Shaping a nanobody to the surface of an anti-sigma factor antagonist

The surface covered by this nanobody is a largely helical face of an anti-sigma factor antagonist from Nonomuraea. Aliphatic side chains lie there among small polar residues, with charged groups and short loops alongside. All structures and outcomes described here are computed, and none has been confirmed by experiment.

Target sequence: MELKVSTRSHAGQALVAIAGEIDLYTAPRLQSEFTRLLQDGPSRVVIDMSQVDFCDSTGMNVLLSALKRVRERGGQLEVAAPRPAVRKILQVTGLDSVFTVHEEVPEELLISEGS

Starting nanobody: EVQLVESGGGVVQPGGSLRLSCAASGFTLDDGVLYWYRQAAGIERELIASIFDESIINYVDSVKGRFTISRDNSENTMYLQMNSLRAEDTGLYYCTALVFDGSGSGYGGLVLYWGQGTLVTVSS

Each chain is numbered sequentially, without an antibody numbering scheme. Mutations are always in the binder. Each design is built on and compared with the current lead, initially the starting nanobody, and its mutations are kept only if it takes over.

The first design combines V33→F, Y107→V and G108→H. In CDR1, V33 rests on target L64, while in CDR3, Y107 lies against target A27, P28 and Q31, and G108 grazes T58. It would seem that these mutations leave predicted affinity far lower. No reliable complex emerges, so crowding by the two new rings is only one possible cause.

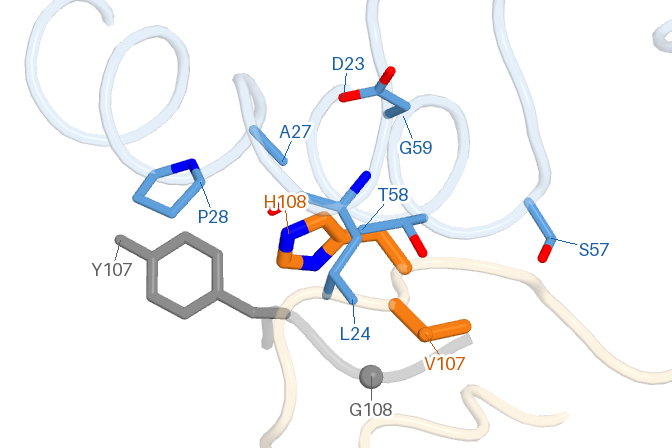
Y107→V and G108→H are laid onto the earlier pose near target A27, P28 and T58, with old side chains gray, new ones orange and target residues blue. These views use one predicted model apiece and draw its polar contacts as dashes; the text follows the consensus of the predictions, so the two can differ.

The next design pairs L98→F with G106→F, where L98 sits against target T93 and L95, and G106 brushes N61. Predicted affinity is greatly diminished versus the current lead. The binder cannot be placed with confidence, perhaps because there is too little room for one or both phenyl rings.

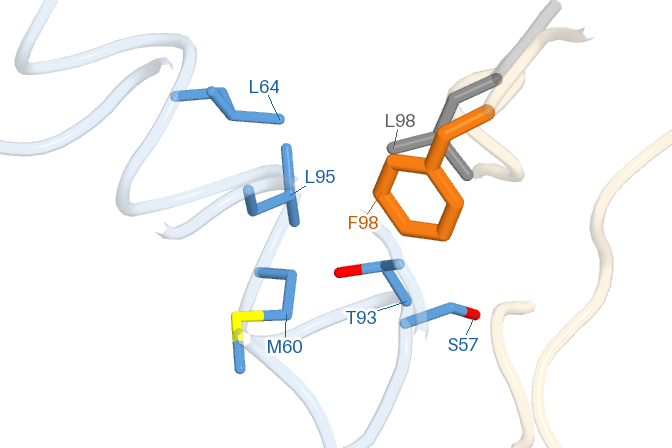
L98→F is shown with target M60, L64, T93 and L95.

L98→F is then combined with Y35→H, replacing a tyrosine that hydrogen-bonds to the backbone of target T93 and touches G94 and V98. As modelled, the pair likely disfavors complex formation. The binding geometry is uncertain, although the shorter histidine may fail to reach the tyrosine's partner.

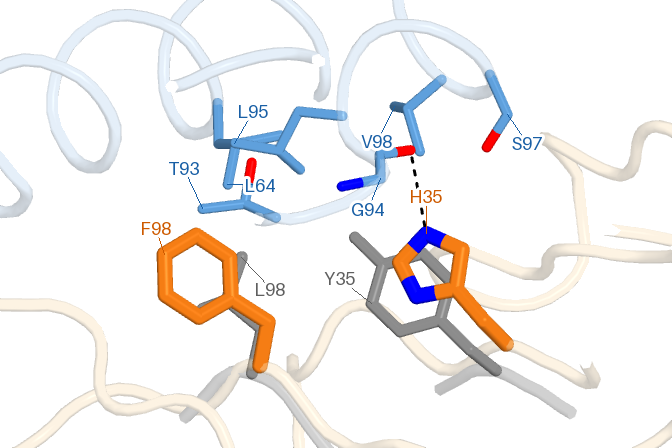
Y35→H and L98→F appear beside target T93, G94, L95 and V98.

In CDR2, F52→Y, S55→D, I56→A and N58→M are made together. F52 contacts target L64, L67, K68 and V98, and I56 contacts L67 and R71, while S55 and N58 hydrogen-bond to target R71 and S97, respectively. Computed affinity appears to fall steeply. No dependable pose results, and the loss cannot be assigned to any one change.

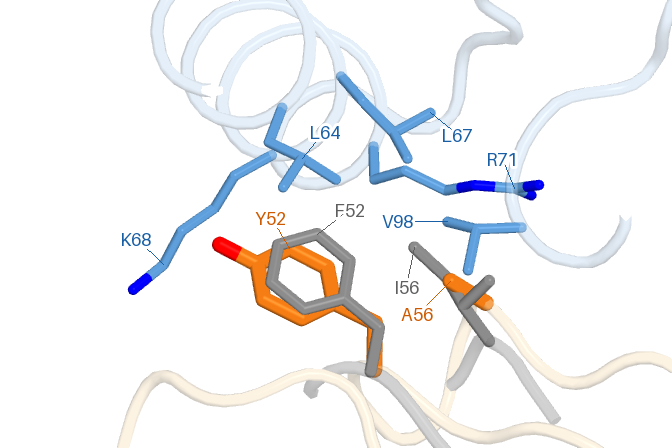
F52→Y and I56→A are shown with target L64, L67, K68 and R71.

Y35→F, S55→T, L98→E and G106→A alter both binder residues that meet target T93, along with those next to target R71 and N61. Expected affinity is much reduced from that of the current lead. The new contacts are unresolved, but phenylalanine lacks the hydrogen-bonding hydroxyl, and glutamate would bring a charge close to the target's nonpolar L95.

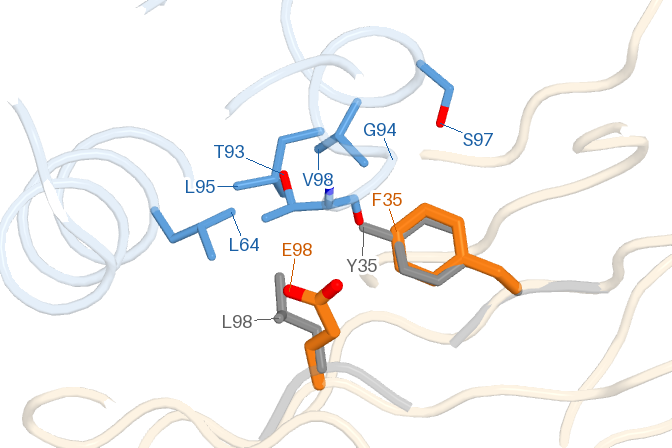
Y35→F and L98→E are laid onto the earlier pose near target T93, G94 and L95.

V33→S and Y107→H change the valine on target L64 and the tyrosine on target A27, P28 and Q31. The pair is predicted to disfavor complex formation strongly. Smaller, more polar side chains might bury less hydrophobic surface, though there is no trustworthy structure to confirm it.

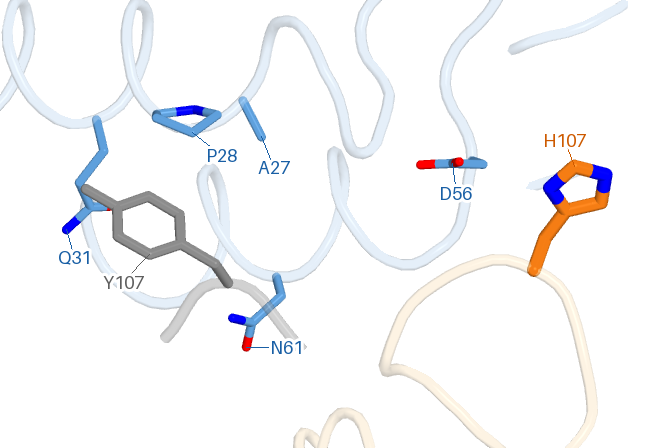
Y107→H is laid onto the earlier pose beside target A27, P28 and Q31.

Another design makes N58→K and L98→T. Binder N58 hydrogen-bonds to the backbone of target S97, and L98 leans on T93 and L95. It would seem that modelled affinity ends up far lower. The pose is unsettled; lysine may be too long to reproduce the bond, and threonine too short to replace leucine.

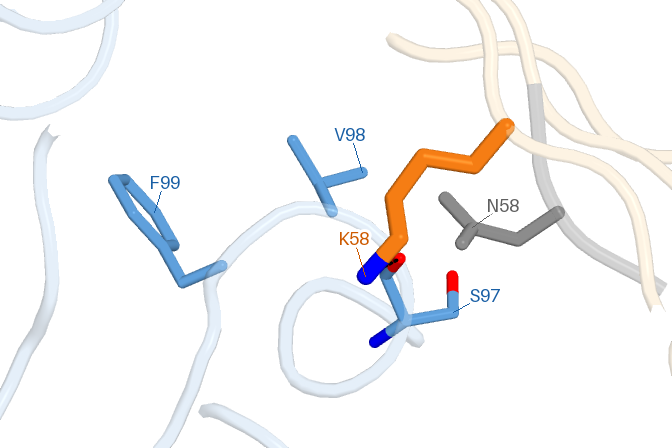
N58→K is shown with target S97, V98 and F99.

Y35→Q and I56→Q put glutamine in place of the ring beside target T93 and G94 and the branched chain against target L67 and R71. Predicted affinity is sharply diminished. No convincing arrangement is found, plausibly because flexible amides substitute poorly for these packing surfaces.

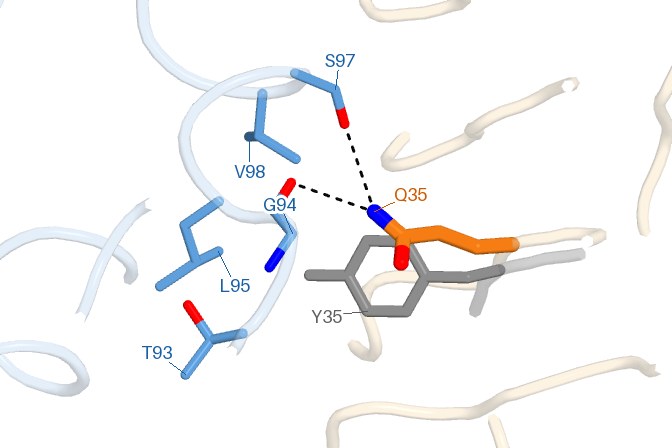
Y35→Q appears with target T93, G94 and V98.

F52→L, F100→L and Y107→L exchange three aromatic residues for leucine. F52 lies on the target patch around L64 and K68, F100 on target N61, and Y107 on the patch around P28. By prediction, the set strongly favors complex formation, and it becomes the current lead. L52 retains target K68, L100 retains N61, and L107 meets P28 and T58. The binder also gains hydrogen bonds from the D31 backbone to target K68 and from S55 to R71, while Y35 settles against T93. Smaller hydrophobic groups may let the loops seat better, although no single leucine can be credited.

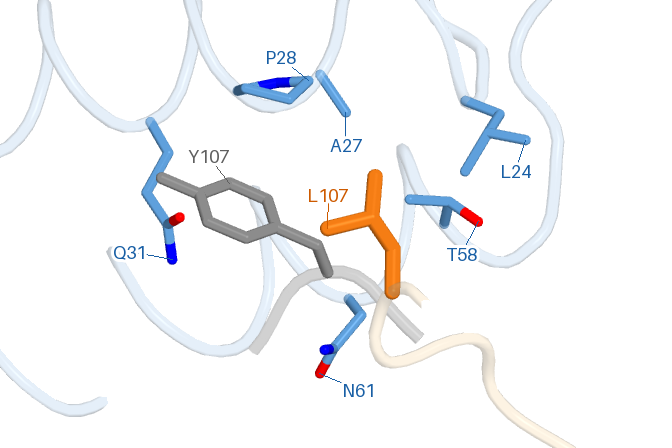
Y107→L is shown among target A27, P28, Q31 and T58.

On this background come S50→R, L52→F, S55→D and G109→Y. S50 and S55 hydrogen-bond to target S97 and R71, respectively, L52 touches K68, and G109 skims S57 and T58. The mutations seem to leave predicted affinity far lower. No pose is well supported, and bulky replacements for serine and glycine may obstruct the approach.

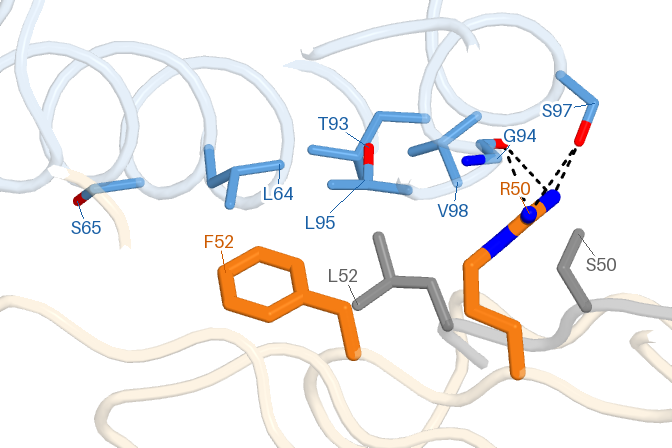
L52→F and S50→R are shown near target L64, S97 and V98.

G102→P and S103→R alter two CDR3 residues without persistent target contacts. Computed affinity is improved over the current lead, and both are carried forward. Neither new residue engages the target steadily, though binder L107 gains contact with target V62. Direct contacts thus explain little; proline might help by restricting the loop's shape.

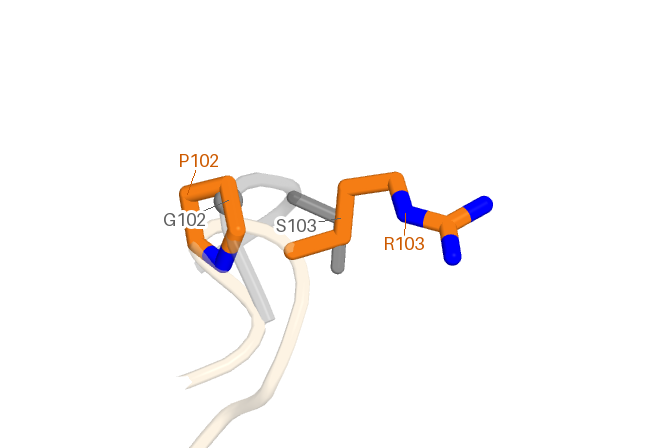
G102→P and S103→R are shown with no target residue near enough to draw.

D30→E, S55→D and G108→N follow. D30 has no regular partner, S55 bonds to target R71, and the G108 backbone now hydrogen-bonds to target N61. In the prediction, the combination weighs heavily against complex formation. Without a credible pose, the cause remains open.

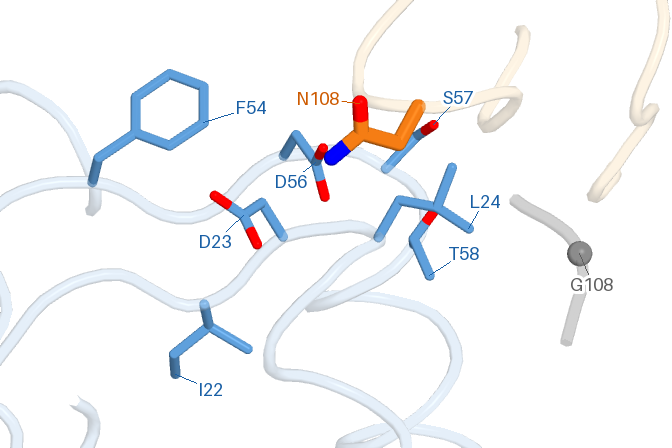
G108→N is laid onto the earlier pose near target F54, D56, S57 and T58.

V33→I, L52→E and L110→Q are tried next. V33 touches target L64 and L52 touches K68, while L110 covers M60, N61 and L64 and shares a main-chain hydrogen bond with S57. It would seem that expected affinity is left much lower. The complex is poorly defined, but two polar replacements for leucine may sacrifice packing that a possible salt bridge to target K68 cannot repay.

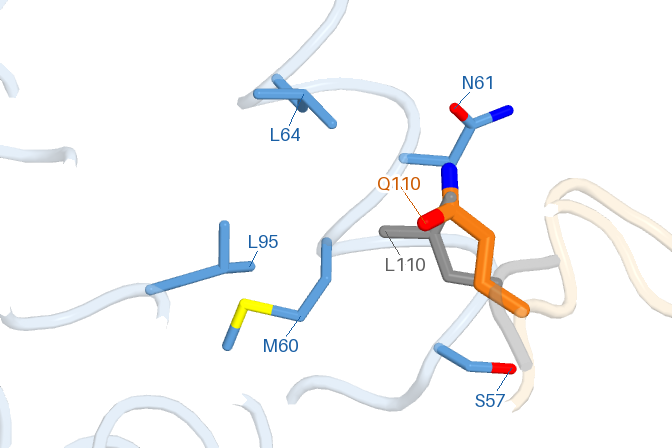
L110→Q is laid onto the earlier pose beside target S57, M60, N61 and L64.

A further design carries I56→V, V99→L, G108→N and L110→I. I56 contacts target L67, R71 and V98, V99 has no lasting contact, and G108 and L110 both meet target N61. Predicted affinity is improved, making this the current lead. The binder shifts: V56 keeps target L67 and R71, I110 moves onto target D56 and S57, and L99 and N108 have no steady partners. Binder L52 gains target L64, and D53 reaches K68 while approaching the like-charged E72. Binder V33 leaves target L64, and the hydrogen bonds gained earlier by D31 and S55 disappear. The benefit may lie in this overall reseating.

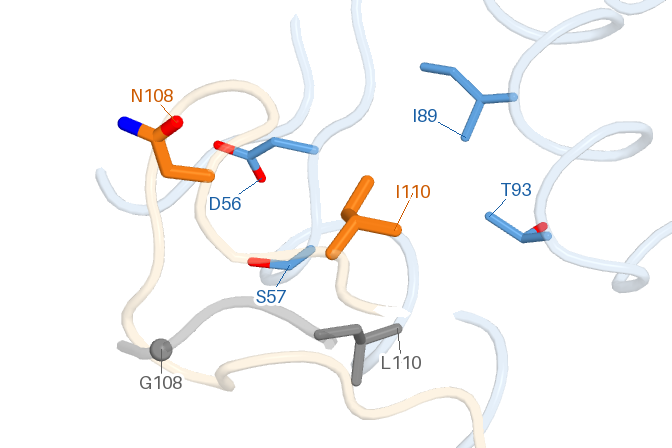
L110→I and G108→N are shown near target D56, S57, I89 and T93, with the old binder laid onto the new pose.

S55→D, G104→S and S105→P change two residues whose backbones bond to target R71 and T58, respectively, and one that grazes target D56. As modelled, they likely leave complex formation about unchanged, and the current lead stands. D55 preserves the contacts with target R71, plausibly because the bond uses the binder's backbone. S104 loses its bond and, like P105, touches only lightly. Binder L107 gains target F54 and D56, while D53 withdraws from K68 and E72, so gains and losses may cancel.

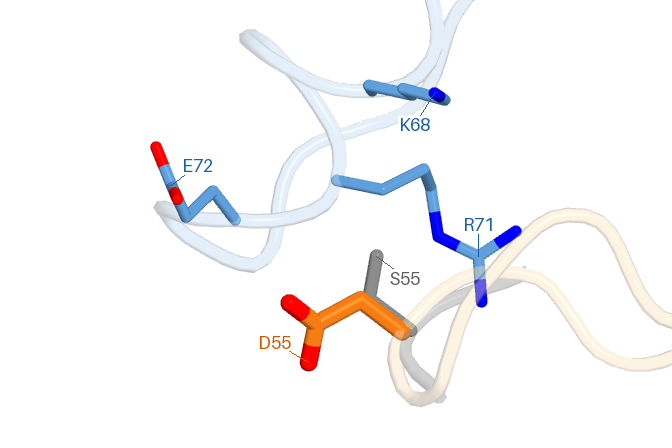
S55→D appears beside target K68, R71 and E72.

R103→S and G106→E replace an arginine now skimming target L24 and T58 and a glycine whose backbone bonds to target D56. The pair appears to leave predicted affinity lower. Neither replacement holds a contact, and binder L100, D101 and P102 lose backbone bonds to target N61, S57 and T58. Binder L107 gains target V92, and N108 gains F54 and C55. Repulsion between glutamate and target D56 could contribute to this rearrangement.

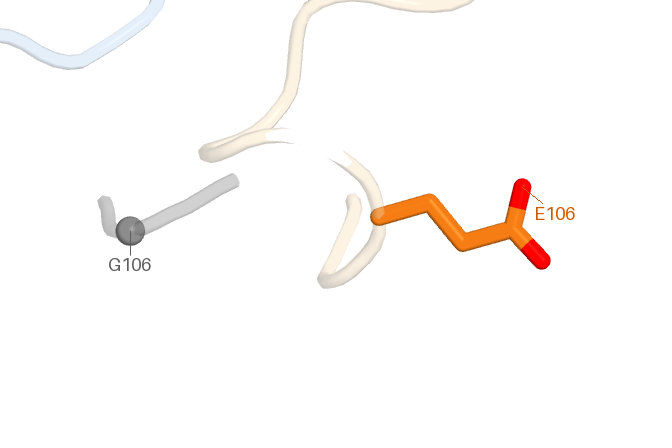
G106→E is shown with the old binder laid onto the new pose and no target residue within drawing range.

R103→S is also tried with S55→T, L100→F and G104→A. S55 and G104 bond to target R71 and T58, respectively, while L100 lies against S57, M60 and N61. Computed affinity is diminished versus the current lead. T55 keeps target R71, and F100 adds L64 but loses its backbone bond to N61. A104 merely brushes target S57, D53 leaves K68, and D101 and P102 again lose their bonds. Extra packing apparently fails to offset the disturbed loop; R103→S is common to both such losses but is never tested alone.

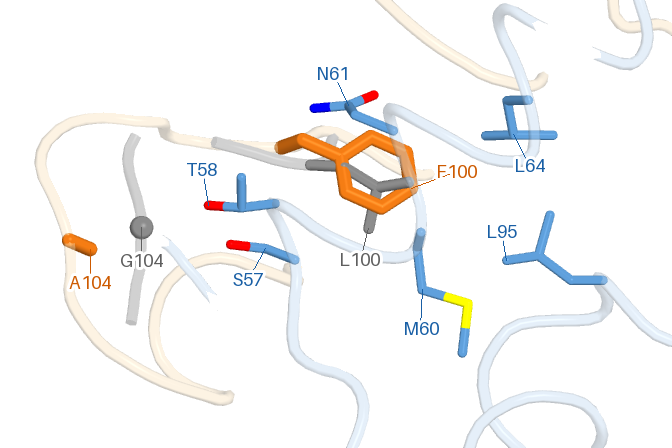
L100→F and G104→A are shown with target S57, T58, M60, N61 and L64.

The best design overall carries F52→L, I56→V, V99→L, F100→L, G102→P, S103→R, Y107→L, G108→N and L110→I. It is predicted to bind far better than the starting nanobody, through a confidently modelled interface.

Its sequence: EVQLVESGGGVVQPGGSLRLSCAASGFTLDDGVLYWYRQAAGIERELIASILDESVINYVDSVKGRFTISRDNSENTMYLQMNSLRAEDTGLYYCTALLLDPRGSGLNGIVLYWGQGTLVTVSS

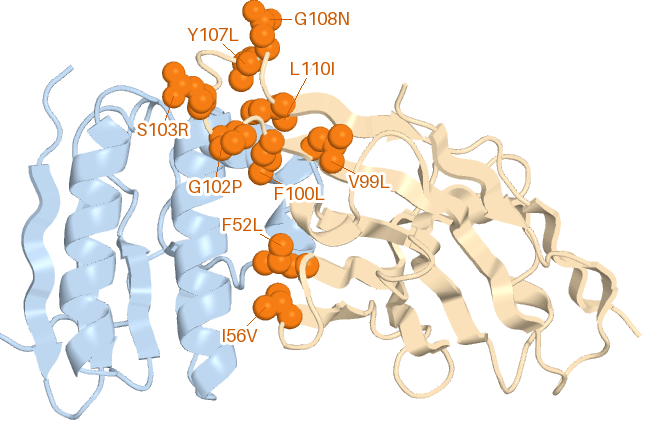
The whole final complex is shown with the target pale blue, the binder pale orange and the side chains that differ from the start as orange spheres.

The predictions favor a binder that combines moderate aliphatic side chains with well-placed hydrogen bonds. Against target T93 to S97, they favor keeping the binder's polar Y35, S50 and N58 alongside the nonpolar L47 and L98. Every design altering Y35, S50, N58 or L98 fares worse, though always with accompanying mutations. Along the target helix from L64 to R71, binder L52 and V56 supply compact packing, while position 55 bonds through its backbone and can accommodate serine or, in one setting, aspartate.

In CDR3, the predictions favor L100 against target M60 and N61, L107 against I89, and I110 against D56 and S57. They also favor a loop containing P102, R103, G104 and G106, whose backbone can bond to target D56, S57 and T58. As far as combined mutations allow a judgment, they argue against adding aromatic bulk, placing polar or charged groups at the aliphatic packing positions, and making changes that draw this backbone away from the target.